# Reading substitutions in a minibinder against a DUF4304 protein

The target is a DUF4304 domain-containing protein from Clostridia.

Target sequence: MKDIDVKETMHEMMLRQMGAEVTCFLGKQCFVKFNKDGYEITYTYNINLKNKYFLQRIKPYPMSAGVFENLKDVVEMIKIDVEQFENVIKSGKFDKFLDINIKILEAARNLEDLFLYYKVDENVFDDLLKQIDIVKKKISDNAIPDKRVYFKKDPESL

Starting binder sequence: RKEEYKEILRFLVKELGGDNAVREAAEVLTAQLTNGIDSPAERRRVTQAILDAAEEVARELRAQ

Co-folded model of the target and the binder:
């Protein structure tokens, strides 16, 4: 067994100790599932041809989390992400949090279909731009420093 | 190869569930397996192999 294979087995065990169900295919493609208070939080990762680890979150809503130099960093990213979801679950606002994020993803898909399949008048396009700017401003305006509750990692976009 | 892709796709479809599970599974697997491939031709070949496998999985599910 190569040193890489031993480290991968150790990190799979760490994820299971964190409460995850871990399923791996040929030791290269792994699916990680947590159940926190009935909410599923799931990830997949693999080692790519450049020996880097590619991590995706699938549930509760999709996120491409990036490419990592080692599995230790993947496990740490999952740990942080799960901790942040647990905080939202404990706040009692998780359903609203999901509804907003899912609707944003659906709107993005709907917008693409509108543009690719229909003739769209300029005034409709301008109004959509205006409404999106309003939503973005409302989000950024509510990133109030005194209301911050997670400090182990800084926000990437706010 | 296709049989390996189908095995992973069946697993992902089961885990994802819902009306779009096959499409979502294919998107996930494509992103996972094409990450780190620099050649556009190789990326297209892998992507097409996954789509072909996904179509076969979709046909299997409809036959049930």
């Amino acid at each position: 067994m190569k040193d890489i294979d031993v480290k991968e087995t150790m990190h799979e065990m760490m994820l299971r100790q964190m409460g995850a169900e871990v399923t791996c295919f040929l030791g290269k493609q792994c699916f990680v599932k947590f159940n926190k208070d009935g909410y599923e939080i799931t990830y997949t990762y693999n080692i790519n041809l450049k020996n880097k680890y590619f991590l995706q979150r699938i549930k509760p809503y999709p996120m491409s989390a990036g490419v990592f130099e080692n599995l230790k960093d993947v496990v740490e990213m999952i740990k942080i992400d799960v901790e942040q979801f647990e905080n939202v679950i404990k706040s009692g606002k998780f359903d609203k949090f999901l509804d907003i994020n899912i609707k944003i993803l659906e709107a993005a898909r709907n917008l693409e279909d509108l543009f690719l399949y229909y003739k769209v008048d300029e005034n409709v396009f301008d109004d959509l731009l205006k409404q999106i700017d309003i939503v973005k401003k409302k989000i950024s305006d509510n990133a109030i420093p005194d209301k911050r509750v997670y400090f182990k990692k800084d926000p990437e976009s706010l | 190869r296709k049989e390996e892709y189908k095995e992973i796709l069946r697993f992902l479809v089961k885990e994802l569930g819902g009306d779009n599970a096959v499409r979502e599974a294919a998107e996930v697997l494509t992103a996972q397996l094409t990450n780190g491939i620099d050649s556009p031709a190789e990326r297209r070949r892998v992507t097409q192999a996954i789509l072909d496998a996904a179509e076969e999985v979709a046909r299997e599910l409809r036959a049930q």

All structures and binding outcomes described here are computed predictions, not measurements.

## The binder's loop and neighbouring helices

Would you estimate that G36Y improves, impairs or maintains binding?

Result: It likely impairs binding, so the starting design remains the running best. The binder's Gly36 sits in a loop, grazing the target's Asn48, Leu49 and Lys50. The mutant cannot be placed reliably on the target. The loop may need glycine's flexibility or small size.

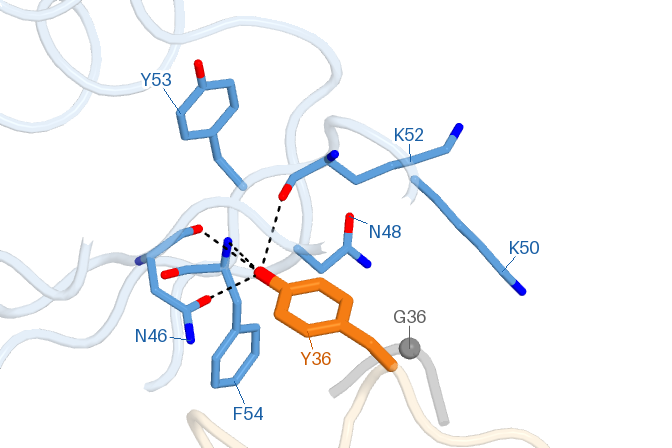
G36Y near target Asn48, Lys50 and Phe54, with the old side chain in gray, the new one in orange and target residues in blue. In every panel, a dashed line is a polar contact in that particular model; the description keeps to bonds found in a majority of the models.

Is the effect of Q32F+G36N on affinity positive, negative or null?

Result: Negative, by prediction. In helix 2, the binder's Gln32 hydrogen-bonds to target Gln29, Asn46, Gln56 and the backbone of Phe54, and rests against Thr44 and Tyr45. The mutant has no dependable bound structure. Phenylalanine cannot supply those side-chain bonds, but losing the loop glycine may also matter.

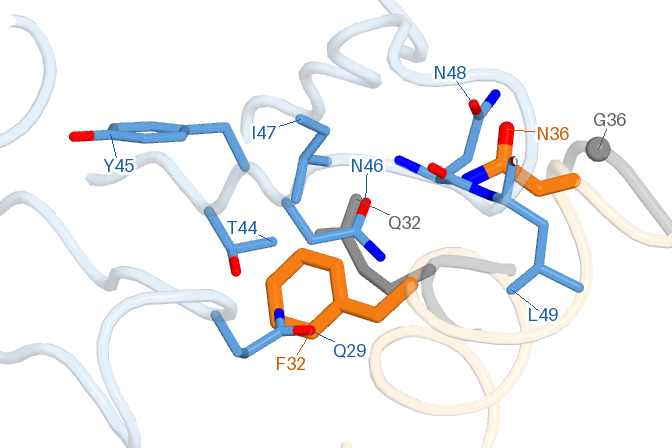
Q32F+G36N laid onto the earlier design's pose, near target Gln29, Asn46 and Asn48.

What happens to binding when the binder carries E15R?

Result: Predicted binding deteriorates sharply. The binder's Glu15, in helix 1, lies against target Phe31, forms a salt bridge with Lys33 and makes a backbone hydrogen bond to Lys59. With arginine, no convincing complex emerges, plausibly because attraction to the positive Lys33 becomes repulsion.

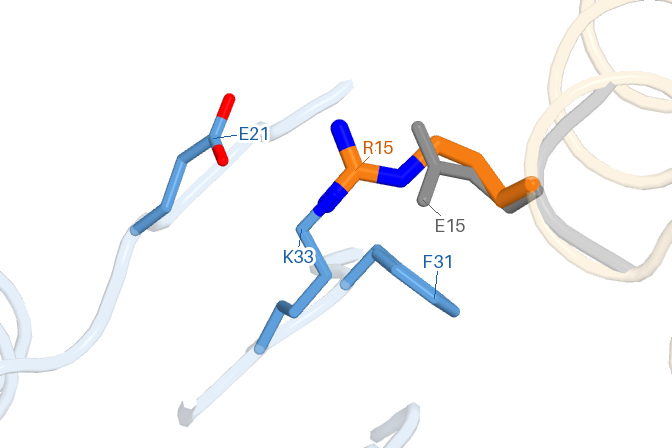
E15R laid onto the earlier design's pose, beside target Glu21, Phe31 and Lys33.

Tighter or looser binding after R23Q+N35D?

Result: Looser, as modelled. Binder Gln23 loses arginine's like-charge approach to target Arg109. In the loop, Asp35 keeps asparagine's hydrogen bond to target Asn48 and contact with Phe54, and adds packing against Asn48. These changes look harmless and do not explain the loss.

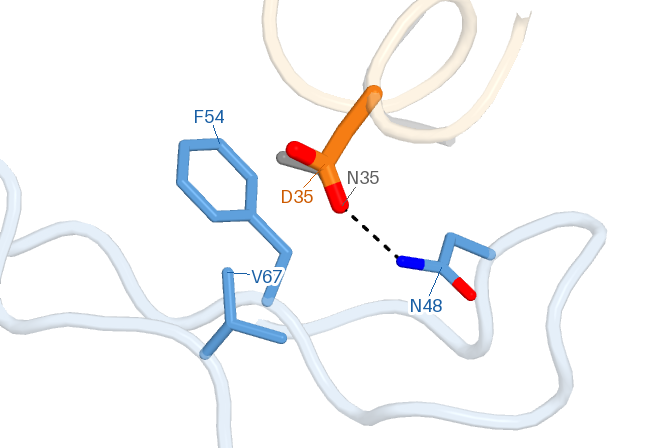
N35D with target Asn48, Phe54 and Val67.

Is the Q32L+D38S mutant expected to keep, gain or lose binding?

Result: It is expected to lose some. Binder Leu32 retains the backbone bond to target Asn46 but gives up glutamine's other hydrogen bonds. In the loop, Ser38 replaces a salt bridge to target Lys50 with a hydrogen bond. Either loss could outweigh the contacts gained by binder Val28, Ala31 and Asn35.

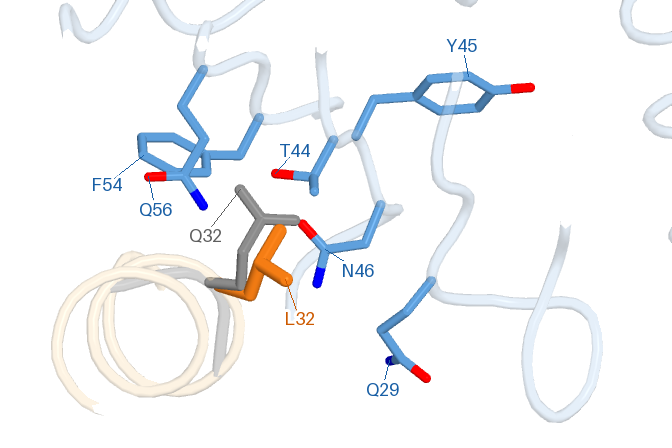
Q32L among target Gln29, Thr44, Asn46 and Gln56.

## The target's aromatic patch and polar strands

What would you predict for target engagement after I8V?

Result: Probably no change in engagement, and the substitution is not kept. Valine in helix 1 touches target Phe25 as isoleucine does, so a slightly smaller hydrophobic side chain appears sufficient. Binder Gln32 loses its hydrogen bond to target Gln29 without evident cost.

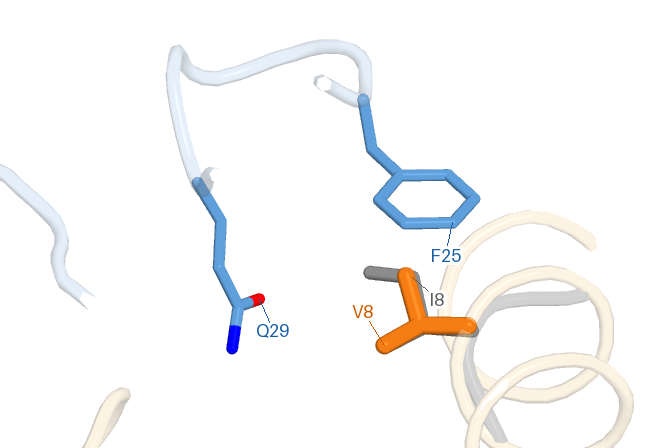
I8V beside target Phe25 and Gln29.

Does F11A+A31F improve, impair or maintain binding?

Result: It is predicted to impair binding severely. Binder Phe11 nestles against target Thr23, Phe25 and Phe31, while binder Ala31 only brushes target Phe54 and Gln56. The mutant's placement is uncertain. Removing one ring may strip away hydrophobic packing, and adding the other may crowd helix 2, but the effects cannot be separated.

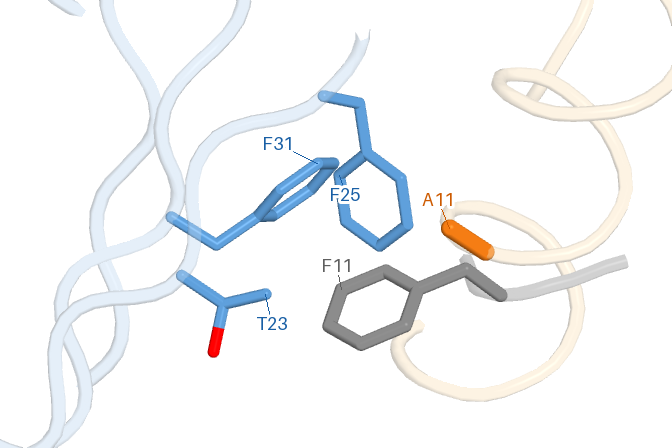
F11A facing target Thr23, Phe25 and Phe31.

Is the effect of Q32Y on affinity positive, negative or null?

Result: Strongly negative in the prediction. This substitution alone removes the binder glutamine that bonds to target Gln29 and Gln56, and leaves no trustworthy bound arrangement. A rigid ring is probably too large for this polar site, even with a hydroxyl.

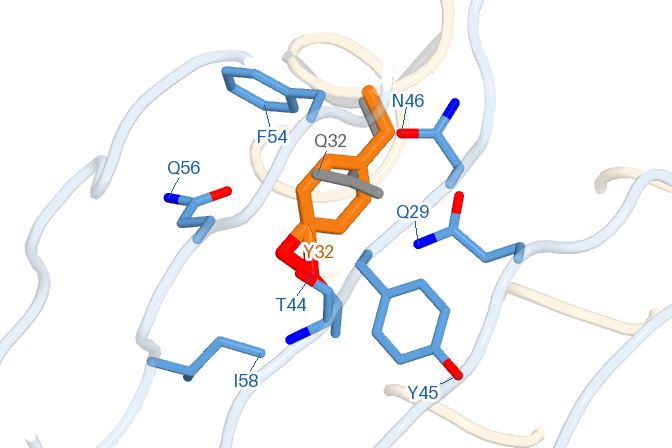
Q32Y among target Gln29, Asn46, Phe54 and Gln56.

What happens to binding when the binder carries E4N?

Result: Predicted binding stays level, and the running best is unchanged. Both glutamate and asparagine, early in helix 1, merely skim target Leu26, suggesting that the negative charge contributes little.

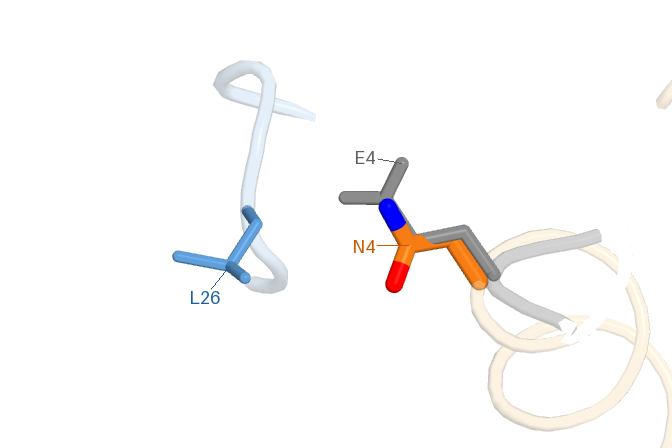
E4N near target Leu26.

Tighter or looser binding after F11E+A31N?

Result: Looser, by computation. The binder again gives up the ring that meets target Phe25 and Phe31, and the mutant finds no reliable position. A carboxylate should suit that oily surface poorly, though enlarging binder Ala31 beside target Phe54 may contribute.

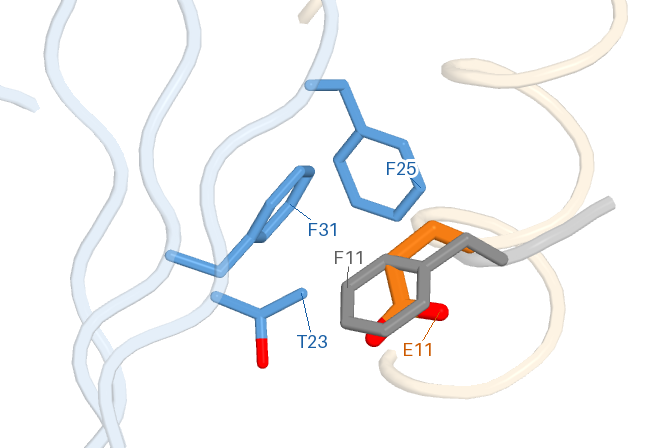
F11E facing target Thr23, Phe25 and Phe31.

## The edges of the interface

Should we expect E7W+I37V to keep, gain or lose binding?

Result: It is expected to keep it, and neither substitution is carried forward. Binder Trp7 contacts target Phe25 as glutamate does, and binder Val37 takes over isoleucine's contact with target Leu49. Binder Gln32 sheds some packing but bonds to target Thr44, while binder Ala31 and Asn35 gain contacts. These shifts may balance out.

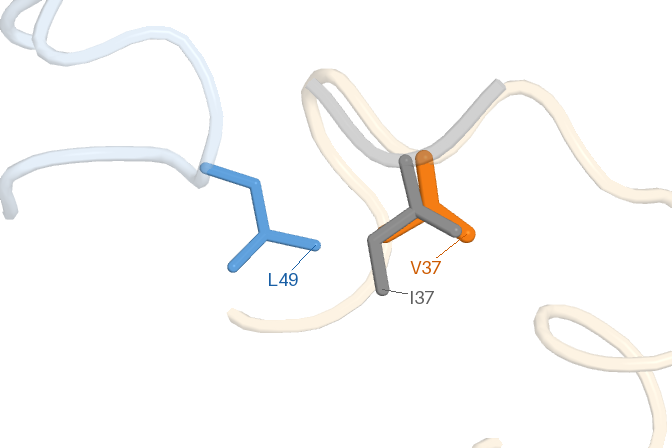
I37V against target Leu49.

What consequence do you predict for engagement with E4K?

Result: Probably no change, so the starting design still stands. The faint contact with target Leu26 disappears, as does the bond from binder Gln32 to target Gln29, while binder Asn35 settles against target Asn48. Tolerance of a reversed charge suggests that position 4 is peripheral.

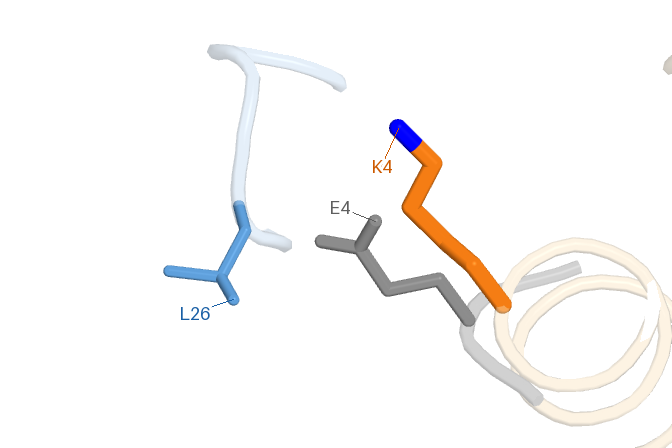
E4K near target Leu26.

Would you estimate that E4D+F11R improves, impairs or maintains binding?

Result: It impairs modelled binding. Binder Asp4 now leans on target Leu26, and binder Arg11 still reaches target Phe25 and Phe31 but not Thr23. Binder Val28 and Gln32 also lose packing. Given the tolerance at position 4, the likelier cause is that flexible, charged arginine replaces a ring poorly.

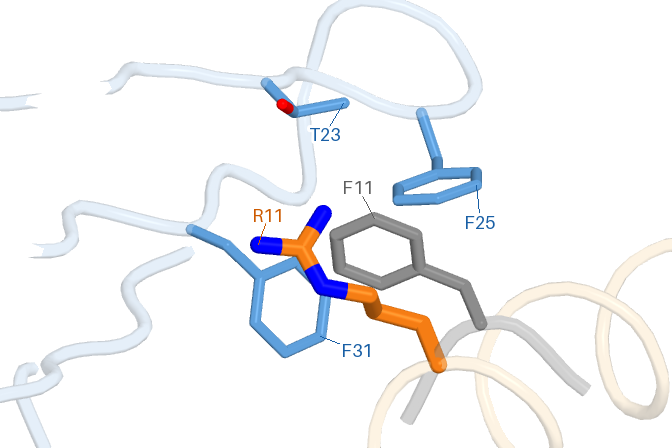
F11R facing target Thr23, Phe25 and Phe31.

## The helices around target Gln29 and Asn46

Is the effect of I8F+Q48R on affinity positive, negative or null?

Result: Positive, as predicted by the model, and this mutant becomes the running best. Binder Phe8 keeps the contact with target Phe25 and extends to Gln29. Binder Ala31 gains packing with target Phe54, and binder Gln32 trades packing against target Gln29 for a hydrogen bond to Thr44. Position 48, in helix 3, has no lasting target contact before or after, so the new ring is the more plausible contributor, though it is not tested alone.

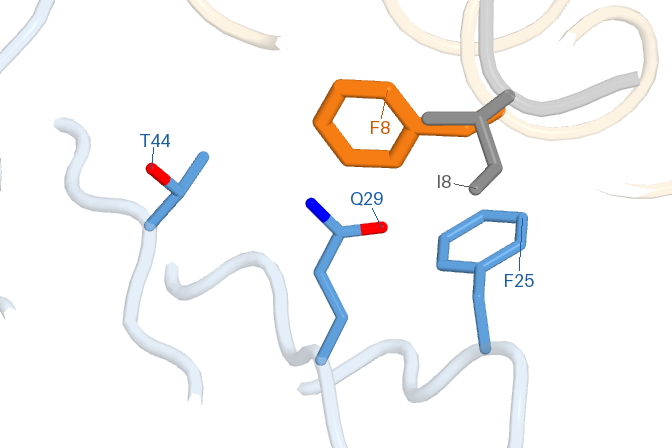
I8F with target Phe25, Gln29 and Thr44.

What happens to binding when the binder also carries L33S?

Result: Computed binding improves, and L33S joins I8F+Q48R in the running best. Leu33 in helix 2 hardly reaches target Asn46, and serine makes no persistent contact. The contacts offer no explanation for the gain.

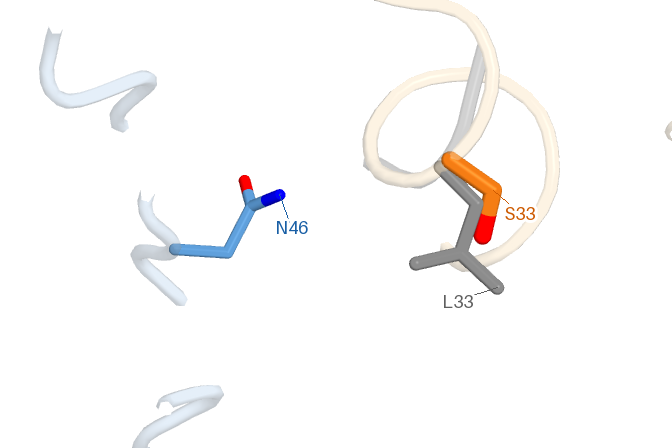
L33S near target Asn46.

Tighter or looser binding after F8E?

Result: Much looser, by prediction. Binder Glu8 abandons target Phe25 and only grazes Gln29, and binder Leu12 comes away from target Ile58. Since isoleucine, valine and phenylalanine all serve here, the position appears to need a hydrophobic side chain.

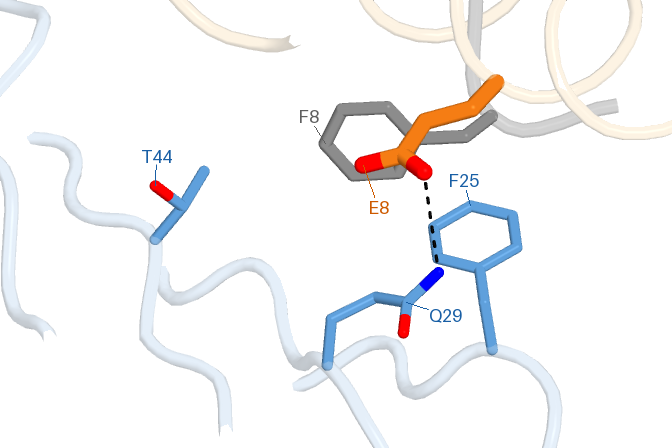
F8E with target Phe25, Gln29 and Thr44.

Is F8Y+R23E expected to keep, gain or lose binding?

Result: It is expected to lose some. Binder Tyr8 preserves the ring's contacts and adds a hydrogen bond to target Thr44, while binder Glu23 makes no steady contact with target Arg109. Binder Leu12 again leaves target Ile58. The hydroxyl may disturb packing, or binder Arg23 may help in a way its contacts do not reveal.

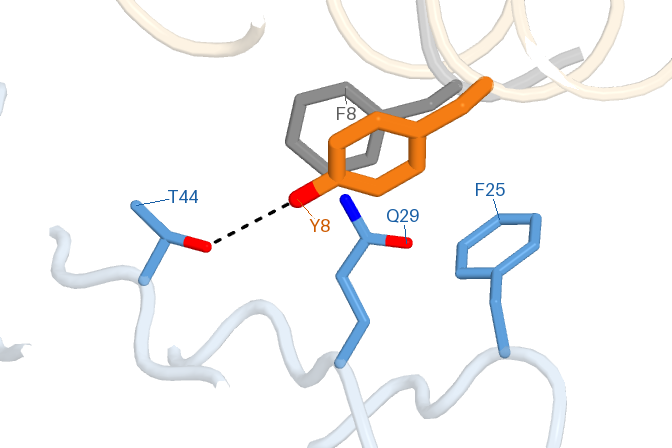
F8Y with target Phe25, Gln29 and Thr44.

What would you predict for engagement when Q32Y is made in this running best?

Result: Probably far weaker engagement. Here binder Gln32 hydrogen-bonds to target Gln29 and Thr44 and, through its backbone, to Asn46. Tyrosine once more leaves the complex ill defined, consistent with too little room for a ring.

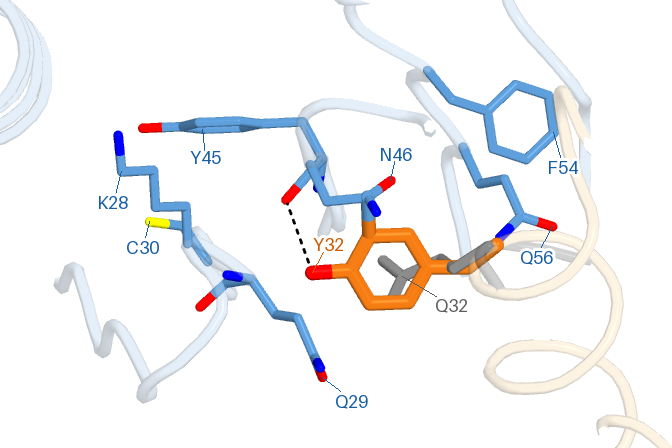
Q32Y among target Gln29, Tyr45, Asn46 and Gln56.

Does E4Q+Q32S improve, impair or maintain binding?

Result: It improves predicted binding, and both substitutions are kept. Binder Ser32 retains the hydrogen bond to target Gln29 and the backbone bond to Asn46, drops the bond to Thr44, and adds bonds to Asn46 and Gln56. Binder Gln4 only skims target Leu26, as glutamate does. A small polar side chain probably fits well at position 32, though the pairing prevents firm credit.

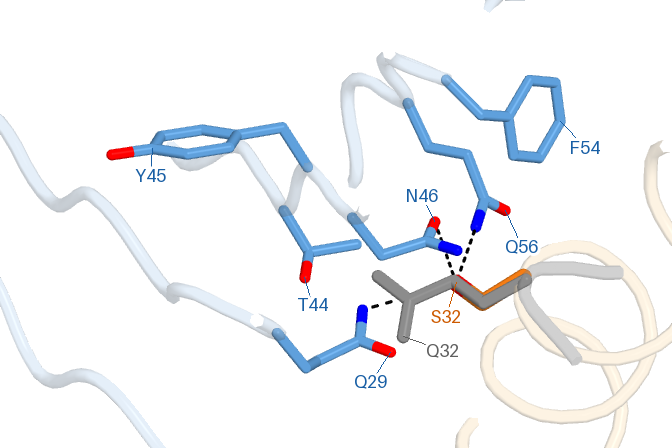
Q32S among target Gln29, Thr44, Asn46 and Gln56.

## The whole interface

The best design overall carries E4Q+I8F+Q32S+L33S+Q48R. It is predicted to bind far better than the starting design, with a confidently modelled interface.

Final binder sequence: RKEQYKEFLRFLVKELGGDNAVREAAEVLTASSTNGIDSPAERRRVTRAILDAAEEVARELRAQ

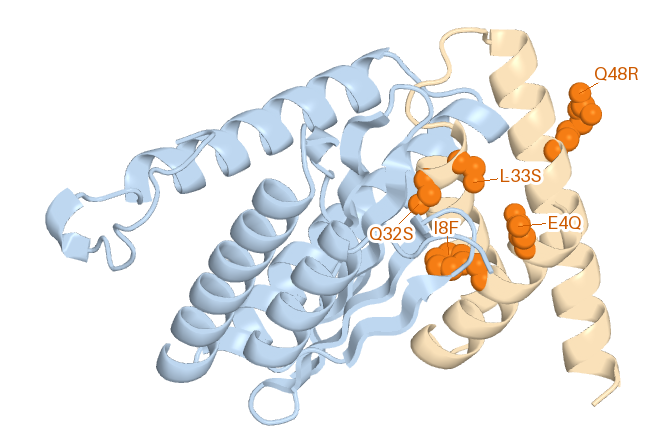
The final complex, with the target in pale blue, the binder in pale orange and side chains that differ from the start as orange spheres.

The predictions favor a hydrophobic face on helix 1, with binder Phe8, Phe11 and Leu12 covering target Phe25, Phe31 and Ile58, and an acidic Glu15 paired with target Lys33. On helix 2 they favor a compact hydrogen-bonding residue at position 32, facing target Gln29, Asn46 and Gln56. Nearby, binder Val28 and Ala31 supply small nonpolar contacts, and Glu27 forms a salt bridge with target Arg109. The favored loop keeps Gly36, with Asn35, Ile37 and Asp38 meeting target Asn48, Leu49 and Lys50 respectively.

Binder position 4 accepts varied polar side chains. The predictions argue against rings at 32, tyrosine at 36, arginine at 15 and glutamate at 8, and, from paired substitutions only, against giving up Phe11 or Arg23.